# Substitutions in an antibody Fv against an Emticicia viral A-type inclusion protein

Target, the viral A-type inclusion protein from Emticicia: MKALLYILLAVITFSCANKYAEEAAKLKTETFKLHDEIMPVSMELETYRNKVMKKAETMDSTAKNQALEISKQLDQAYTDMEAWMPKLGDAADMKDGQEKVTALTELKAEGNKLKQKTIDARKKAEDFLK

Starting Fv, numbered sequentially along each chain: VH: QVQLQESGPGLVKPSETLSLTCTVSGFTLDLLMIHWVRQAPGKGLEWLGVIISDGKTRYNTPFTSRLTISVDTSKNQFSLKLSSVTAADTAVYYCARSLFGVMDHWGQGTLVTVSS VL: EIVLTQSPDFQSVTPKEKVTITCRASQSVGKRLHWYQQKPDQSPKLLIKHATKLESGIPSRFSGSGSGTDFTLTINSLEAEDAATYYCQQLSFFRSTFGQGTKLEIK

Predicted complex (target, then binder):
Amino acid sequence: MKALLYILLAVITFSCANKYAEEAAKLKTETFKLHDEIMPVSMELETYRNKVMKKAETMDSTAKNQALEISKQLDQAYTDMEAWMPKLGDAADMKDGQEKVTALTELKAEGNKLKQKTIDARKKAEDFLK
Amino acid sequence: QVQLQESGPGLVKPSETLSLTCTVSGFTLDLLMIHWVRQAPGKGLEWLGVIISDGKTRYNTPFTSRLTISVDTSKNQFSLKLSSVTAADTAVYYCARSLFGVMDHWGQGTLVTVSS
Amino acid sequence: EIVLTQSPDFQSVTPKEKVTITCRASQSVGKRLHWYQQKPDQSPKLLIKHATKLESGIPSRFSGSGSGTDFTLTINSLEAEDAATYYCQQLSFFRSTFGQGTKLEIK
Repeated sequence: MKALLYILLAVITFSCANKYAEEAAKLKTETFKLHDEIMPVSMELETYRNKVMKKAETMDSTAKNQALEISKQLDQAYTDMEAWMPKLGDAADMKDGQEKVTALTELKAEGNKLKQKTIDARKKAEDFLK
Repeated sequence: QVQLQESGPGLVKPSETLSLTCTVSGFTLDLLMIHWVRQAPGKGLEWLGVIISDGKTRYNTPFTSRLTISVDTSKNQFSLKLSSVTAADTAVYYCARSLFGVMDHWGQGTLVTVSS
Repeated sequence: EIVLTQSPDFQSVTPKEKVTITCRASQSVGKRLHWYQQKPDQSPKLLIKHATKLESGIPSRFSGSGSGTDFTLTINSLEAEDAATYYCQQLSFFRSTFGQGTKLEIK
């Protein structure tokens, strides 16, 4: 009776551990792919900020204020990327389990928002530079 | 199993172009971020620039007029060209992969001597 | 252009003792500060990432601390194989800099 209970408990805990490991591996793959989608755009943001500010030097005060706002959005998108990347690396290095799945789930959601913020900031800069 | 290997000529004449290749294997990511770092004899590490595998680059400011970093994704090769070299460019040249801002894998380095 | 200044440039230390190496950044790098060990005629080897995280396979006698502008690499109970040059490195806005290096000699 006791030995059968111990075997059953061991099978249940092993099955749960496998499910968390599978889910973490899936989330890691998806979130690393998300990182790879954002990184090329994030790398452009400083260049766009410098171009926006350079163009605005010869423009009126309304355009200069627009340039400052665009530059702030570019810098914030870049800063958010820099804050996100170490957290993603740390989560990917966690031992398998529910905590790792939770961390990667949250970071994937954060990464999706960061992607949109980064693309939107680039678009505003591009429109200003037209 | 992740490996980077630098290759190129060990000797370059002054005023010519230094040309190196970094061959990369064992990575599972689609996007690679490869840095070039050099070290003059007896000196510290000097960052030269970075390329991501889609071809985008960033260069250390003193080198922007002389440095070209490029990629050939069909061969998994990253190249460095440094034009108009002088004796000051004599160094061991490393390529390194970064992930999340950290250079976690380095090549073994290749010595380039600039001499007549 | 973020300058990293290490201290000391050189230190001779008896085995089993504790060593502290510092790195100061000219502007804040948050936790984006990493430590490398380089032995003679070898490539640099990552020790500490993101200021405090020990890289896999690195002995636990190595540790890192700090954030912002002031960072420390600590080696508890030094061993003979720890004779090397140590560098701090940062990456911000896809530009990297290294500290000038700290050479440790043992005995």

Nothing here was measured; the structures and binding outcomes are all computed predictions.

## Round 1: heavy L29->S + light S92->T + light F93->N

The predicted verdict on this variant was beneficial, and it became the working design. In CDR-H1, heavy L29 had only grazed target F32 and D36, whereas serine hydrogen-bonded to D36. In CDR-L3, light N93 kept the backbone hydrogen bonds to target Y78 and E82 and added a hydrogen bond to E46, while light T92 stayed peripheral. Heavy R58 also gained a salt bridge to target E46. Polar donors plausibly suited these carboxylates, though no substitution was tested alone.

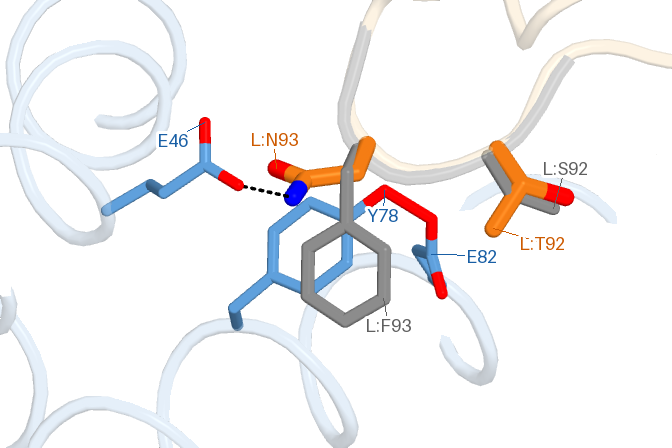
Light F93->N and S92->T near target E46, Y78 and E82, with old side chains gray, new ones orange and target residues blue. In every panel, a dashed line is a polar contact in that particular model; only those that persist from model to model count as bonds in the text.

## Round 2: heavy K56->T + heavy L99->F

With these substitutions, binding was expected to fall far below that of the working design. Heavy K56 in CDR-H2 had lain against target M43 and formed a salt bridge with E44, while heavy L99 in CDR-H3 had skimmed target F32. The variant could not be placed reliably, so the cause stayed open.

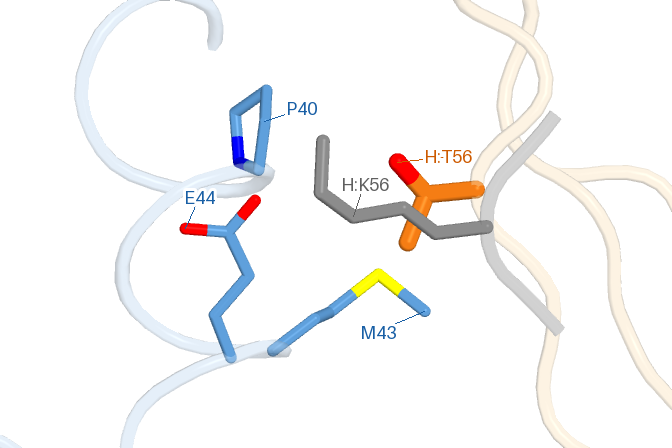
Heavy K56->T beside target P40, M43 and E44.

## Round 3: heavy F100->Y + light K49->H

This pair was evaluated for binding, and the computed call was strongly unfavorable. Heavy F100 in CDR-H3 had nestled among target F32, H35, M85, L88 and G89. Tyrosine touched only M85, P86 and G89, suggesting that its hydroxyl fitted poorly in that largely nonpolar site. Histidine at light framework position 49 also gave up a salt bridge to target D93, so either change could have been responsible.

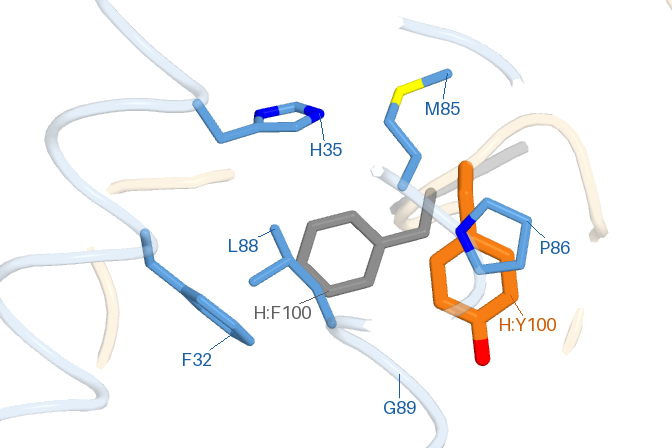
Heavy F100->Y among target F32, H35, M85, P86, L88 and G89.

## Round 4: heavy I52->F + heavy R58->K + light N93->Q

This mutant's predicted binding was greatly diminished. In CDR-H2, heavy F52 spread beyond target P40 and M43 onto D36 and M39, while heavy L31 lost its hold on target M39 and P40, perhaps crowded out by the ring. Heavy K58 kept the salt bridge to target E46 but not the hydrogen bond to the M43 backbone. Light Q93 lost the hydrogen bonds to target E46 and E82.

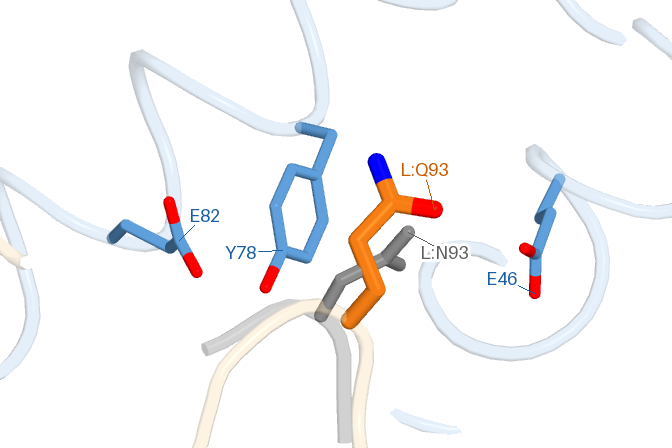
Light N93->Q near target E46, Y78 and E82.

## Round 5: light H50->Y + light F94->I + light R95->I

In models of the complex, this variant bound less favorably than the working design. Light F94 in CDR-L3 had covered target M39, S42, M43 and Y78; the smaller isoleucine packed only against M43, with a backbone hydrogen bond to Y78. Light I95 lost arginine's salt bridge to target E46. Those losses seemed likelier causes than light Y50 in CDR-L2, which still rested on target P86.

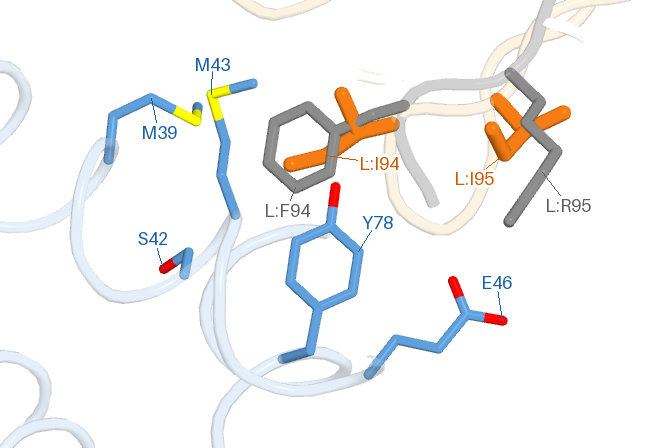
Light F94->I and R95->I with target M39, S42, M43, E46 and Y78.

## Round 6: heavy K56->L + heavy R58->K

The computed verdict was beneficial, and both substitutions were carried forward. Heavy L56 gave up the salt bridge to target E44 but lay across P40, M43 and E44. Heavy K58 kept arginine's links to target E46 and the M43 backbone, and also packed against M43. Better coverage of this proline and methionine patch may have outweighed the lost charge pair.

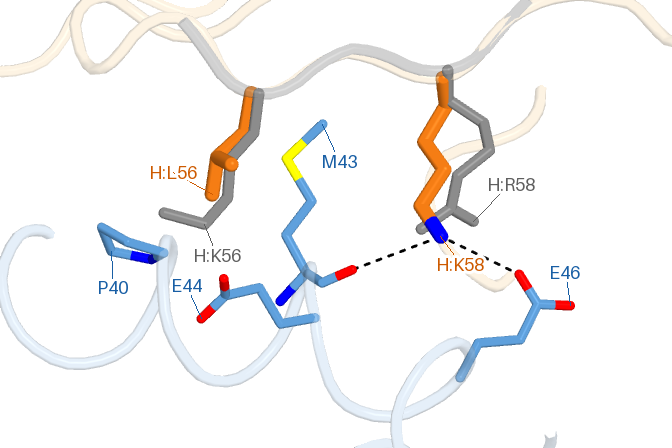
Heavy K56->L and R58->K beside target P40, M43, E44 and E46.

## Round 7: heavy K58->V + light H50->F

Once these changes were made, binding was expected to drop sharply relative to the working design. No dependable binding pose emerged. Valine is short and uncharged, so it could not have reproduced the heavy K58 salt bridge to target E46. That was a plausible cause, although replacing light H50, which had sat on target P86, might have contributed.

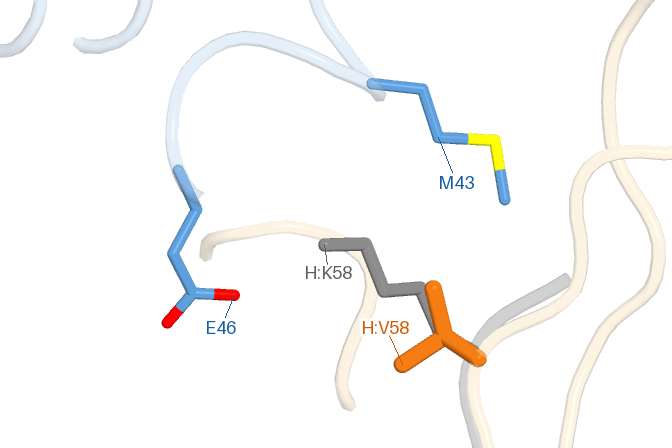
Heavy K58->V overlaid on the earlier design's pose, near target M43 and E46.

## Round 8: heavy K58->I + heavy F100->N

On evaluation, the predicted effect was strongly unfavorable. The variant's position on the target was uncertain, leaving only the old contacts to reason from. Isoleucine removed the charge facing target E46, and asparagine put a small polar group where a ring had filled the site around target F32, M85 and L88.

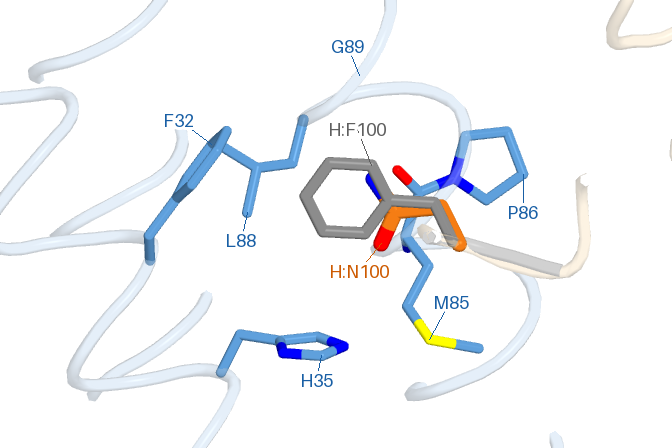
Heavy F100->N overlaid on the earlier design's pose, among target F32, H35, M85 and L88.

## Round 9: heavy S29->D + heavy L31->I + light N93->Q

Modelled binding was much diminished in this mutant, and no trustworthy complex emerged. Heavy S29 had hydrogen-bonded to target D36, so an aspartate there may have been repelled. The other changes confounded that reading: heavy L31 had packed against target D36 and M39, and light N93 had hydrogen-bonded to target E46 and E82.

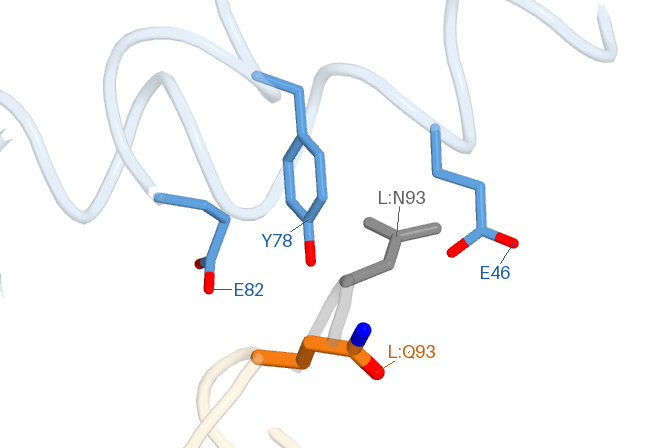
Light N93->Q with target E46, Y78 and E82.

## Round 10: light H50->L + light N93->Q

In the modelled complex, this variant bound about as favorably as the working design, which was retained. Light L50 sat on target P86 as histidine had. Light Q93 lost the hydrogen bond to target E46 but bonded through its backbone to Y78 and E82, and light K53 gained a salt bridge to target D90. Glutamine was tolerable in this setting, hinting that its companions drove the losses in rounds 4 and 9.

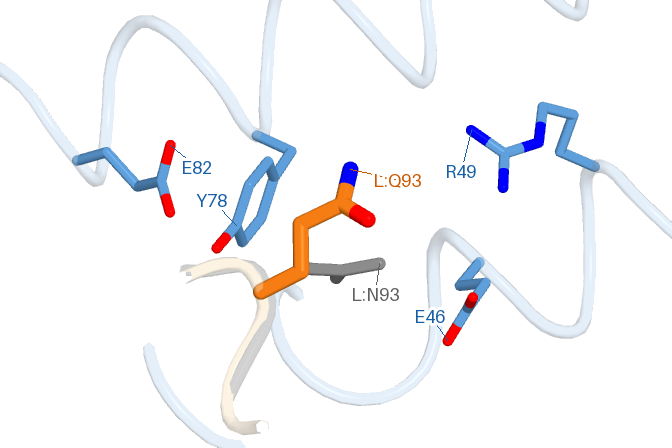
Light N93->Q near target E46, R49, Y78 and E82.

## Round 11: heavy L31->Y + heavy L99->P

The predicted verdict here was detrimental. Heavy Y31 still packed against target D36 and M39 but lacked leucine's backbone hydrogen bond to D36. Heavy P99 lost a glancing contact with target F32, and proline may also have constrained CDR-H3 next to heavy F100.

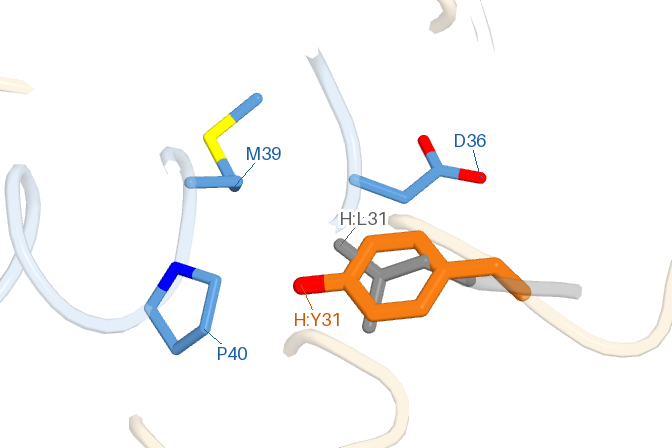
Heavy L31->Y beside target D36, M39 and P40.

## Round 12: heavy M103->I + light L91->T

With this pair in place, binding was expected to increase, and the variant became the working design. Heavy position 103 in CDR-H3 had no persistent target contact before or after, and light position 91 in CDR-L3 merely went from brushing target E82 to brushing Y78.

Elsewhere, heavy M33 gained packing against target M39 and light K53 formed a salt bridge with target D90, while target E82 lost its salt bridge to light R32 and its hydrogen bond to the light N93 backbone. The contacts did not clearly explain the gain; a subtle shift of the loops was one possibility.

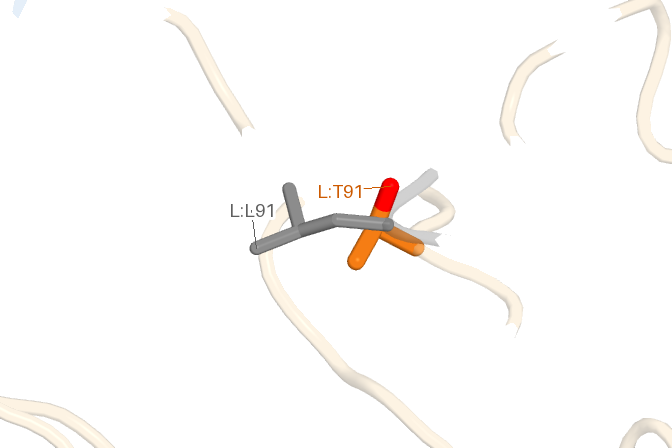
Light L91->T, with no target residue close enough to be drawn.

## Round 13: heavy L56->W + light N93->I

These substitutions were assessed together, and the computed call was strongly unfavorable. Heavy L56 had fitted against target P40, M43 and E44, and light N93 against target E46 and Y78. The variant had no reliable pose, but tryptophan may have been too bulky, or the branched, nonpolar isoleucine ill-suited beside a carboxylate.

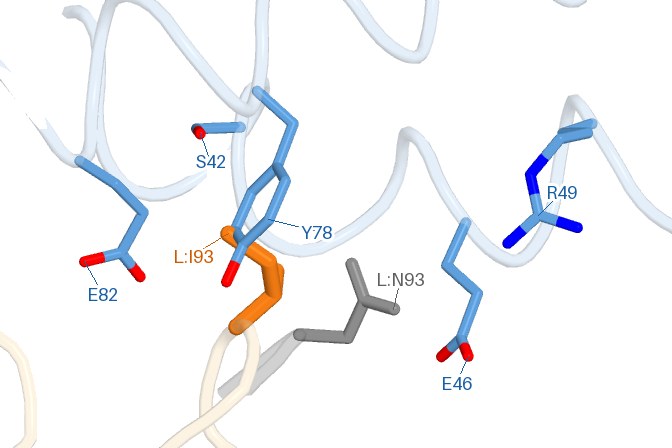
Light N93->I overlaid on the earlier design's pose, near target S42, E46, R49, Y78 and E82.

## Round 14: heavy L56->Y + light N93->I

This mutant's predicted binding was also greatly diminished, again without a dependable placement. The shared light N93->I cast suspicion on isoleucine next to target E46. However, both variants also replaced heavy L56 with an aromatic residue by target P40 and M43, so the explanations could not be separated.

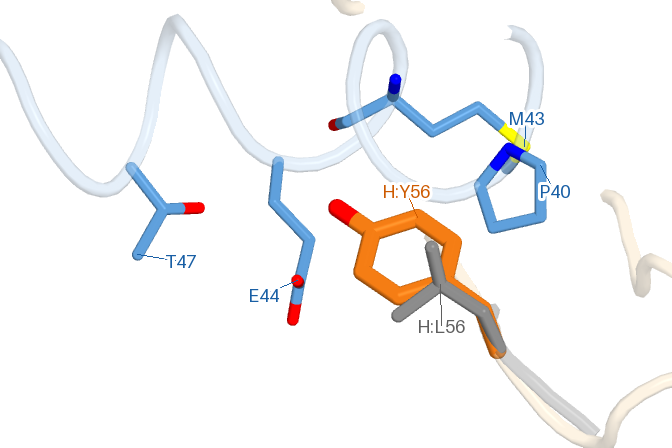
Heavy L56->Y overlaid on the earlier design's pose, beside target P40, M43, E44 and T47.

## Round 15: heavy I52->F + light R32->N + light R95->K

In the computed complex, this variant bound far less favorably than the working design. Heavy F52 traded target P40 for M39 while keeping M43, and light position 32 in CDR-L1 went from packing against target E82 to hydrogen-bonding with it. Light K95 made no lasting contact, and target E46 lost its salt bridges to both that position and heavy K58. Arginine's reach may have mattered beyond its charge, though heavy I52->F had also featured in the large drop of round 4.

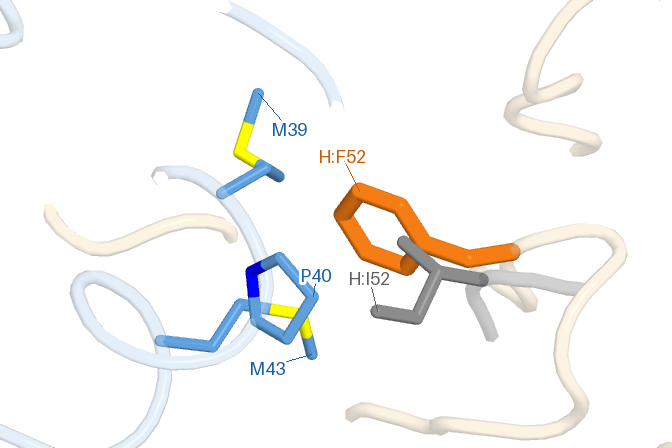
Heavy I52->F against target M39, P40 and M43.

## The best design and what the predictions favored

The round 12 design was the best overall, with predicted binding far better than the start. It carried heavy L29->S + K56->L + R58->K + M103->I and light L91->T + S92->T + F93->N.

Final sequence: VH: QVQLQESGPGLVKPSETLSLTCTVSGFTSDLLMIHWVRQAPGKGLEWLGVIISDGLTKYNTPFTSRLTISVDTSKNQFSLKLSSVTAADTAVYYCARSLFGVIDHWGQGTLVTVSS VL: EIVLTQSPDFQSVTPKEKVTITCRASQSVGKRLHWYQQKPDQSPKLLIKHATKLESGIPSRFSGSGSGTDFTLTINSLEAEDAATYYCQQTTNFRSTFGQGTKLEIK

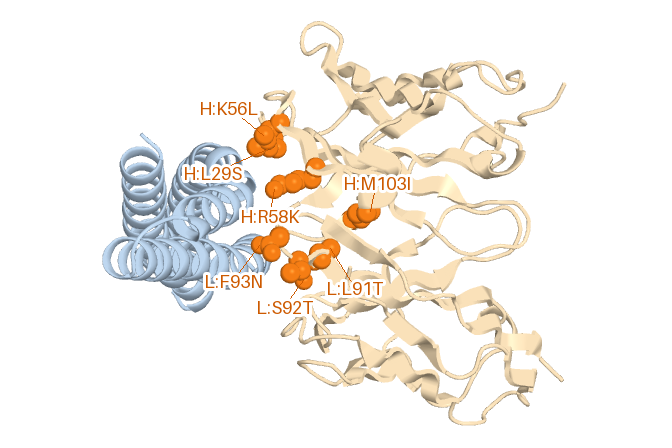
The whole final complex, with the target pale blue, the binder pale orange and side chains that differ from the start as orange spheres.

The predictions favored well-fitted nonpolar side chains on this helical surface. That meant phenylalanine at heavy 100 for the site around target F32, M85 and L88, and at light 94 for target M39, M43 and Y78. Medium-sized heavy L31, M33, I52 and L56 covered the patch formed by target M39, P40 and M43.

Around that core, they favored partners for the target's acidic residues: heavy K58 and light R95 for target E46, light K53 for target D90, and small polar residues at heavy 29 and light 93. Light 50, over target P86, appeared to accept histidine or leucine.

Because every round combined substitutions, the cautions remained inferences. The predictions leaned against aromatics at heavy 31, 52 or 56, an acid at heavy 29, a more polar residue at heavy 100, isoleucine at light 93 or 94, and any change that broke the salt bridges to target E46.